# Editing a minibinder against a Streptomyces DUF2087 protein

The target is a DUF2087 domain-containing protein from Streptomyces, possibly just one domain of it.

Target sequence: MSAHVWVGVMYRTQPPVPHELRGFLQDGRLLRLPAKYGKQLLVLDYLARAAFEPDRIYDEPAVNDILRGWCERGQTDHAAVRRALVEAAQLRRDPVQGWYWRAED

Starting binder: SVLDRQIERFRRYLKGDDEISPDDFDDRMDGAFRTLDRLRAEVAARGGDASAEAKLDKKDAALLKLHNKYYDRYEAALRRASQ

Predicted complex (target, then binder):
């Protein structure tokens, strides 16, 4: 288990949130996922890069802990966000090992 | 101010019978957050002013509340239409 991945402190030093995402992302929190698919993809891209290190393997509990922190005061549960990240191909998953990693560009 | 007028327009959309599409709402919100960022930069350029910064923080929170109310209503309407 990669239990030492990204604790809440790193979330607070995020890159600036673009204007078009301000209603969805504030102060290291995901307030809600956009209903519009194109805007949702932009939010998920930002989140994947802000929340996860490149070239690192996470197990599902570690992913959930990271995303739970992002979703803490928002409208969306962390499991829905995890599934959206995988569906958008921002987070890859090995279903046999239960491992996740950030997709490369 | 421009920002106060923008906030009042959003309040009227949420109160009135007039509909606004998510695309149009997003465009107007993008503009409002851009205006807010410009005003914050102007306050900072004048050496900062805690009273002015606090007023901008309140308007920031108001925009976020309006954004959230719009999408709560929009998503509820989508759920009703799917029944």
């Amino acid at each position: 288990m990669s239990a030492h991945v990204w604790v809440g402190v790193m979330y607070r030093t995020q890159p600036p949130v673009p204007h078009e995402l301000r209603g969805f992302l504030q102060d290291g929190r995901l307030l809600r996922l956009p209903a519009k698919y194109g805007k949702q993809l932009l939010v998920l891209d930002y989140l994947a890069r802000a929340a996860f290190e490149p070239d690192r393997i996470y197990d599902e509990p570690a992913v959930n802990d990271i995303l739970r922190g992002w979703c803490e005061r928002g409208q969306t549960d962390h499991a829905a966000v995890r599934r959206a990240l995988v569906e958008a191909a921002q987070l890859r998953r090995d279903p046999v090992q239960g491992w996740y990693w950030r997709a490369e560009d | 101010s421009v920002l106060d007028r923008q906030i009042e327009r959003f309040r009227r959309y949420l109160k009135g019978d007039d509909e606004i599409s998510p695309d149009d709402f997003d465009d107007r919100m993008d503009g409002a957050f851009r205006t807010l960022d410009r005003l914050r930069a102007e306050v900072a350029a004048r050496g900062g002013d805690a009273s002015a910064e606090a007023k901008l923080d309140k308007k920031d929170a108001a925009l976020l509340k309006l954004h959230n109310k719009y999408y709560d209503r929009y998503e509820a309407a989508l759920r009703r239409a799917s029944q």

Every structure and outcome here is a computer prediction, and none is a laboratory measurement.

## Step 1: Pro22 to Tyr, Asp23 to Arg, Phe33 to His, Asp72 to Val

Taken together, these binder edits appear to strongly disfavor predicted binding, and the variant has no reliable placement on the target. In the parent, here the starting binder, Pro22 grazes the target's Lys36 and Phe33 rests on its Arg22. Asp23 and Asp72 form salt bridges with the target's Lys36 and Arg32. Losing those acids may matter, but no single edit can be blamed. The parent stays.

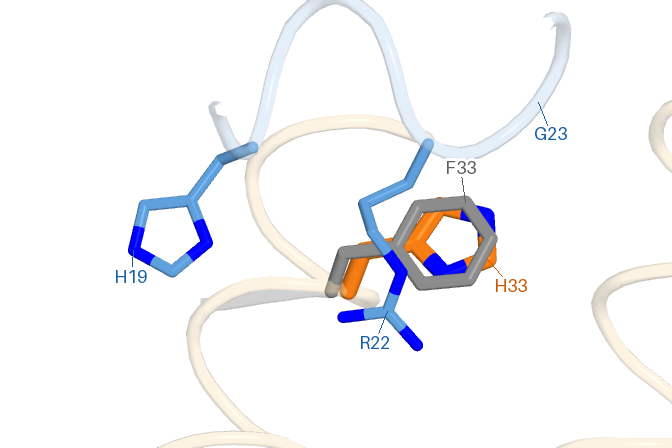
Phe33 to His laid onto the parent's pose, with the old side chain gray, the new one orange and the target's His19, Arg22 and Gly23 blue. In every panel, a dashed line is a polar contact in that particular model; some don't hold up in repeat predictions, and the text doesn't count them.

## Step 2: Arg34 to Gln

The Gln34 form is predicted to grip the target far less tightly, and is dropped. Arg34, on the binder's second helix, packs against the target's His19, while the variant finds no convincing pose. Glutamine is shorter and uncharged, so reach, charge or both may count here.

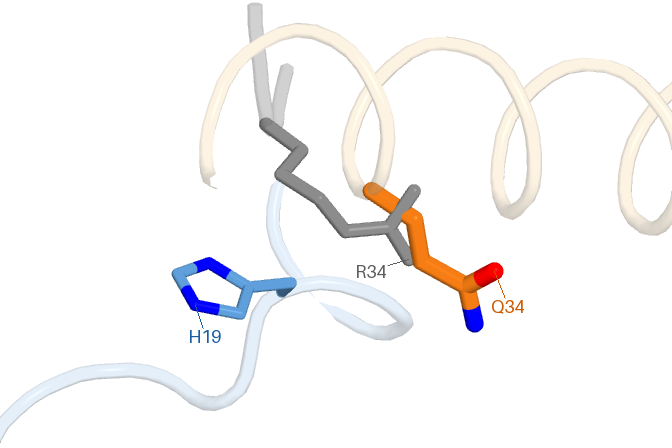
Arg34 to Gln beside the target's His19.

## Step 3: Asn68 to Gln

All told, the Asn68 to Gln variant is expected to bind much more weakly. Asn68, on the binder's third helix, hydrogen-bonds to Arg32 in a target loop. Glutamine offers the same amide one carbon further out, yet the pose becomes uncertain, which the contacts do not explain. Asn68 remains.

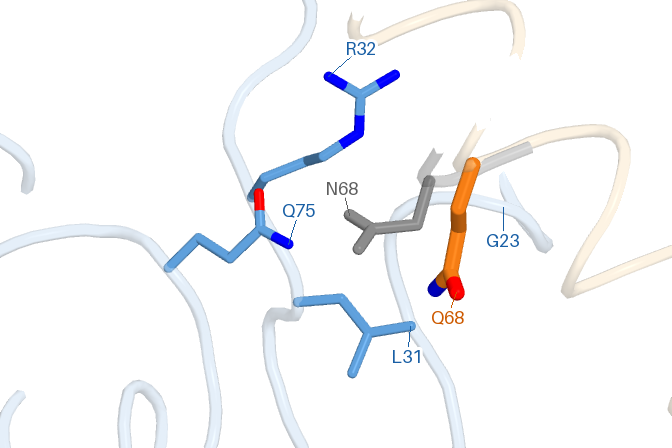
Asn68 to Gln near the target's Gly23, Leu31 and Arg32.

## Step 4: Tyr74 to Gln

If Tyr74 becomes Gln, predicted binding is likely to be far poorer, with no dependable pose. Tyr74, also on the third helix, has no consistent contact with the target, so the interface offers no explanation. Its ring might support the binder's own fold, and it is kept.

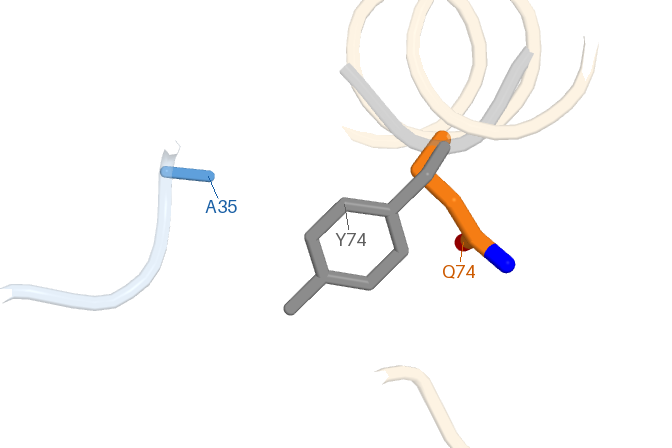
Tyr74 to Gln laid onto the parent's pose, with the target's Ala35.

## Step 5: Arg34 to Asn, Leu36 to Phe, Asp60 to Gln, Asp72 to His

As a group, these edits appear to weigh heavily against modelled binding, and the parent stands. Arg34 lies against the target's His19, Leu36 brushes its Arg22, and Asp60 and Asp72 pair with its Arg22 and Arg32. The variant, which cannot be placed with confidence, removes both acids and shortens residue 34. Any of these changes could contribute.

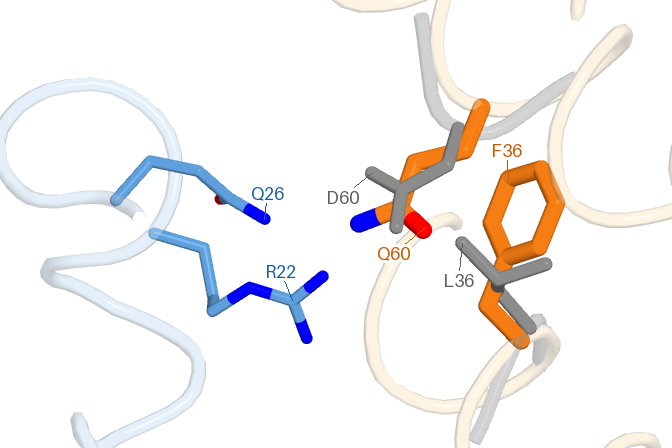
Asp60 to Gln and Leu36 to Phe laid onto the parent's pose, near the target's Arg22 and Gln26.

## Step 6: Arg34 to Lys

The Lys34 form is predicted to grip the target more tightly, and becomes the parent. Lysine packs on the target's His19 just as arginine does, so the contacts do not account for the gain. Set beside the glutamine result, it suggests that this position prefers a long, positively charged side chain.

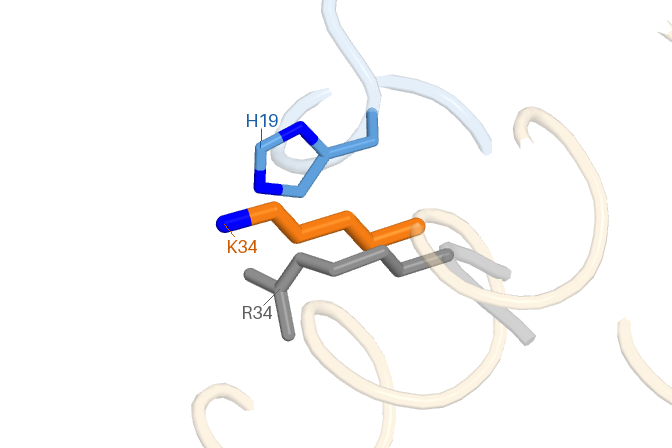
Arg34 to Lys beside the target's His19.

## Step 7: Asp30 to Arg

Overall, the Asp30 to Arg variant binds far more weakly in the prediction and has no clear pose. From the second helix, Asp30 packs on the target's Glu20 and forms a salt bridge with its Lys39. Reversing the charge probably turns attraction to that lysine into repulsion. Asp30 stays.

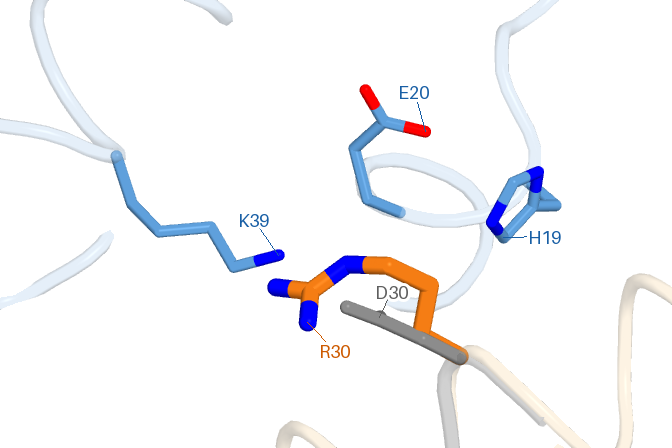
Asp30 to Arg laid onto the parent's pose, near the target's His19, Glu20 and Lys39.

## Step 8: Asp30 to Leu, Phe33 to Gly, Leu64 to Ile, Glu75 to Gln

If these edits are made, binding is expected to be much poorer, and the set is discarded. In the parent, Asp30 and Glu75 bridge to the target's Lys39 and Arg32, Phe33 covers its His19 and Arg22, and Leu64 leans on its Gln26. The variant has no trustworthy pose. It loses charges and a ring, and glycine tends to loosen helices, but these effects cannot be separated.

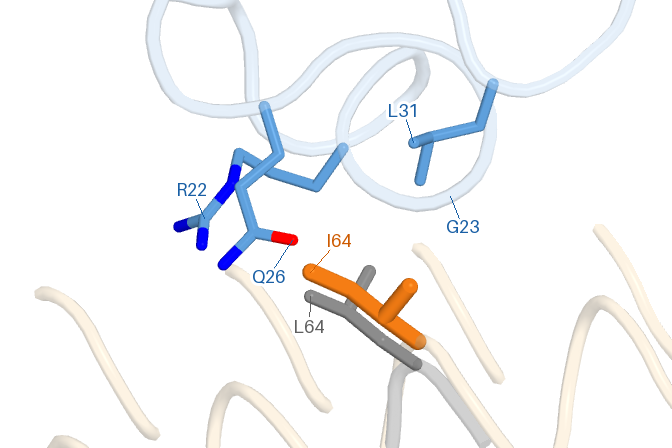
Leu64 to Ile laid onto the parent's pose, near the target's Arg22, Gly23, Gln26 and Leu31.

## Step 9: Lys34 to Asn, Asp60 to Ser, Leu64 to Ser, Glu75 to Asp

In combination, these edits appear to sharply disfavor computed binding, leaving the pose unresolved and the parent unchanged. Lys34 and Leu64 pack on the target's His19 and Gln26, while Asp60 and Glu75 pair with its Arg22 and Arg32. Every replacement is smaller, so the side chains may collectively fall short of their partners.

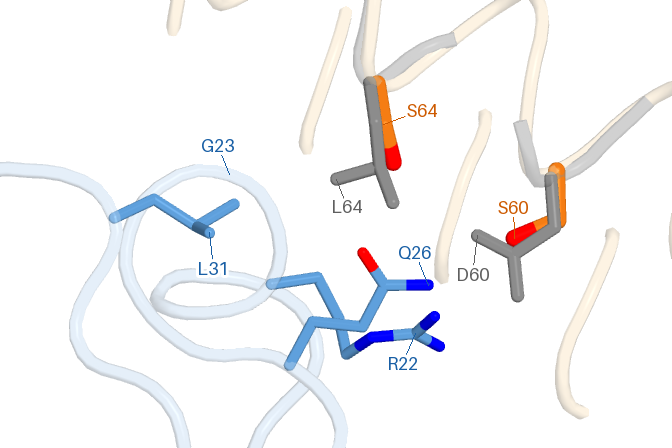
Leu64 to Ser and Asp60 to Ser laid onto the parent's pose, near the target's Arg22, Gly23 and Gln26.

## Step 10: Leu64 to Met

The Met64 form is modelled as gripping the target much less tightly. Leu64, on the third helix, packs on the target's Gln26, whereas the variant has no secure placement. Methionine is also hydrophobic but is unbranched and more flexible, hinting that leucine's particular shape matters. Leu64 is retained.

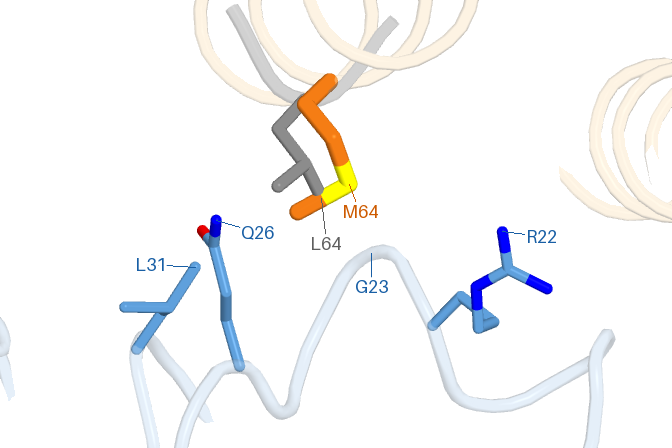
Leu64 to Met near the target's Arg22, Gly23, Gln26 and Leu31.

## Step 11: Asn68 to Asp

All told, the Asn68 to Asp variant is predicted to bind more strongly, and it is carried forward. In the current parent, Asn68 only skims the target's Gly23 and Arg32. Aspartate, nearly the same shape but negatively charged, forms a salt bridge with Arg32 and a hydrogen bond to the target's Gln26. Firmer polar contact with this loop plausibly explains the gain.

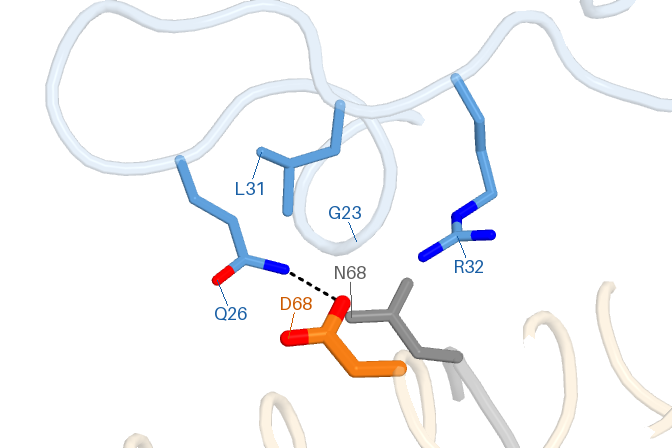
Asn68 to Asp near the target's Gly23, Gln26, Leu31 and Arg32.

## Step 12: Asp60 to Ala

If Asp60 becomes Ala, computed binding is likely to be far poorer, with the pose in doubt. From the third helix, Asp60 forms a salt bridge with the target's Arg22, which alanine cannot do. This parent may rely on an acid near that arginine, and it keeps Asp60.

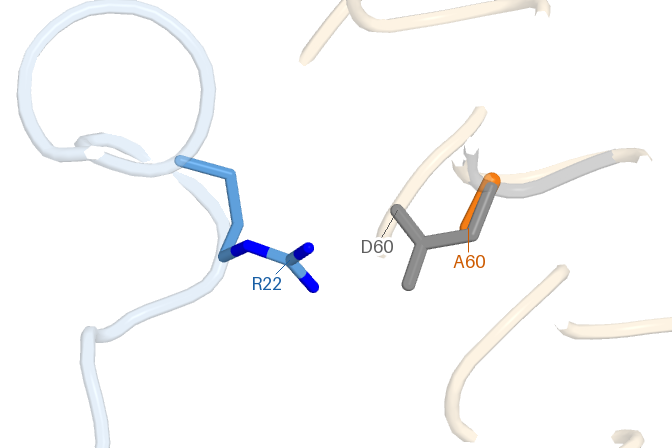
Asp60 to Ala laid onto the parent's pose, beside the target's Arg22.

## Step 13: Glu75 to Gln

Taken on its own, Glu75 to Gln appears to strongly disfavor predicted binding, and is not kept. The third-helix glutamate bridges to the target's Arg32, while the neutral replacement merely grazes the target's own Gln75. The binder's Asp72 also loses its bridge to Arg32, and Leu64 leaves the target's Arg22.

New hydrogen bonds run from the binder's Tyr71 to the target's Ala35 backbone and from Asp72 to the target's Gln75. They seem a poor trade for the charge pairing around Arg32.

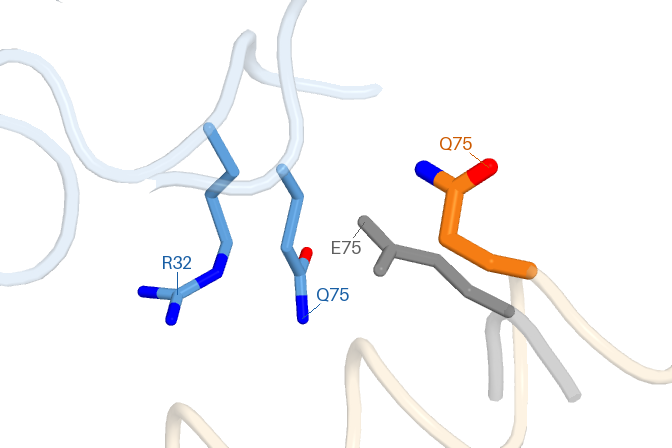
Glu75 to Gln near the target's Arg32 and Gln75.

## Step 14: Tyr71 to Phe

The Phe71 form is expected to grip the target far less tightly, and its pose is unreliable. Tyr71, on the third helix, packs on the target's Phe24 and Arg32. Phenylalanine keeps the ring and lacks only the hydroxyl, which suggests a role for that group, though the parent's packing contacts do not reveal one. Tyr71 stays.

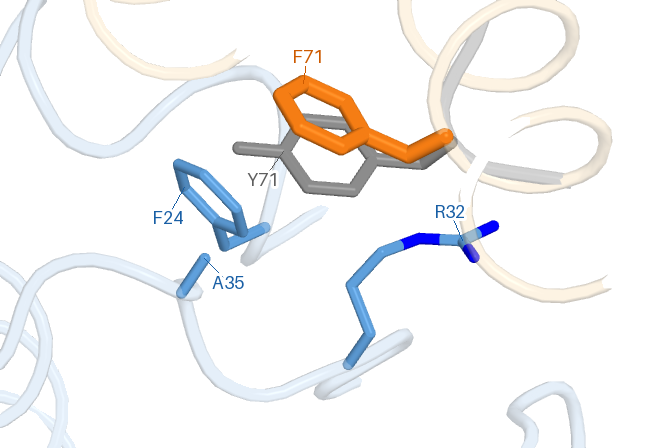
Tyr71 to Phe laid onto the parent's pose, near the target's Phe24, Arg32 and Ala35.

## Step 15: Asp26 to Ile, Asp30 to Trp, Lys34 to Asn, Leu64 to Gln

Altogether, this variant is predicted to bind much more weakly, has no settled pose and is set aside. In the parent, Asp26 packs on the target's Phe24 and Lys39, and Asp30 touches its Glu20 and bridges to Lys39. Lys34 meets the target's His19, and Leu64 its Arg22 and Gln26. Hydrophobic replacements for the acids probably suit Lys39 badly, although the other edits may share the blame.

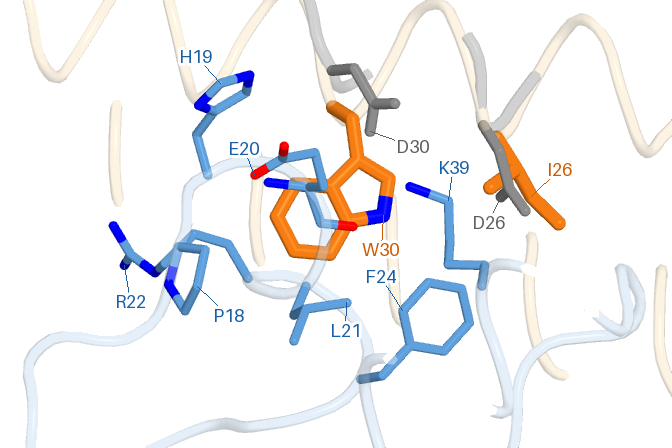
Asp30 to Trp and Asp26 to Ile laid onto the parent's pose, near the target's Glu20, Phe24 and Lys39.

## Step 16: Lys15 to Arg, Met29 to Phe, Phe33 to Trp, Asp68 to Gln

If these edits are made, predicted binding is likely to be better, and all are adopted. Positions 15 and 29, on the first and second helices, make no lasting target contact before or after. The larger Trp33 keeps the packing on the target's His19 and Arg22 and extends it to Gly23. Gln68 trades aspartate's contacts for hydrogen bonds to the target's Gly23 backbone and Arg32.

Elsewhere, the binder's Asp37 takes over the Arg22 salt bridge from Asp60, Leu64 shifts from Arg22 to Gly23, and Asp23 gains a backbone hydrogen bond with the target's Lys36. No edit can be credited alone. Gln68 fared badly in step 3, so its effect seems to depend on the surrounding sequence.

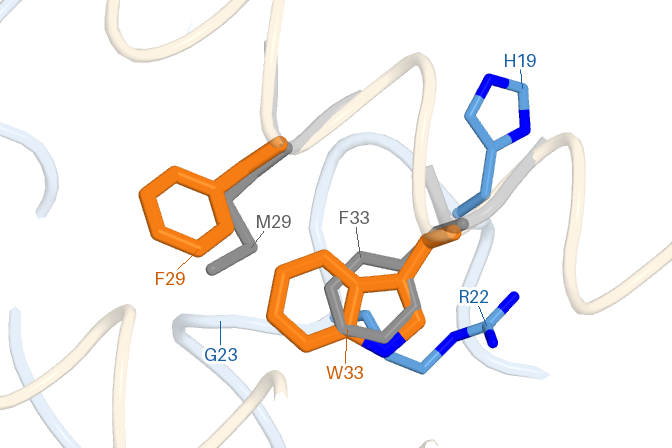
Phe33 to Trp and Met29 to Phe, with the target's His19, Arg22 and Gly23.

## What this target wants from a binder

The best design comes from step 16 and carries Arg15, Phe29, Trp33, Lys34 and Gln68. It has a confidently modelled interface and is predicted to bind far better than the starting binder.

Final binder: SVLDRQIERFRRYLRGDDEISPDDFDDRFDGAWKTLDRLRAEVAARGGDASAEAKLDKKDAALLKLHQKYYDRYEAALRRASQ

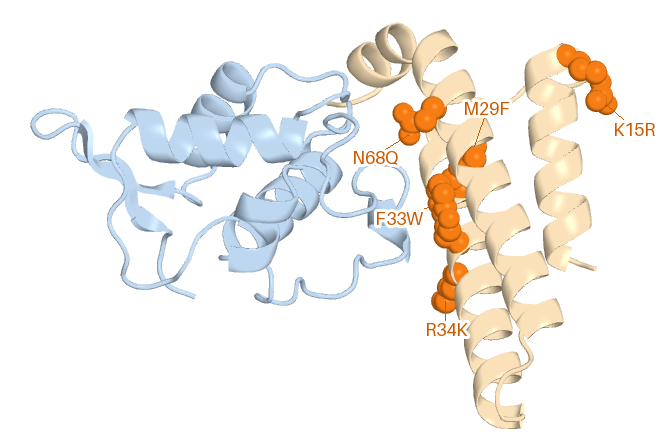
The final complex, with the target pale blue, the binder pale orange and side chains that differ from the start as orange spheres.

The predictions favor acids facing the target's positive charges: Asp30 for Lys39, Asp72 and Glu75 for Arg32, and Asp37 or Asp60 for Arg22. Position 68 suits a polar partner for Arg32, either aspartate or, in the final sequence, glutamine.

For packing, they favor an aromatic ring at 33 over the target's His19 and Arg22, lysine at 34 against His19, leucine at 64 against Gln26, and tyrosine at 71 on Phe24 and Arg32. In the final model, Tyr71 also hydrogen-bonds to the target's Ala35 backbone, and the binder's His67 packs on Gly23 and Phe24.

They argue against reversing the charge at 30, neutralizing 60 or 75, and placing a neutral amide at 34. Even mild-looking edits such as Leu64 to Met and Tyr71 to Phe are costly in these models, as is Tyr74 to Gln, despite that tyrosine having no steady hold on the target.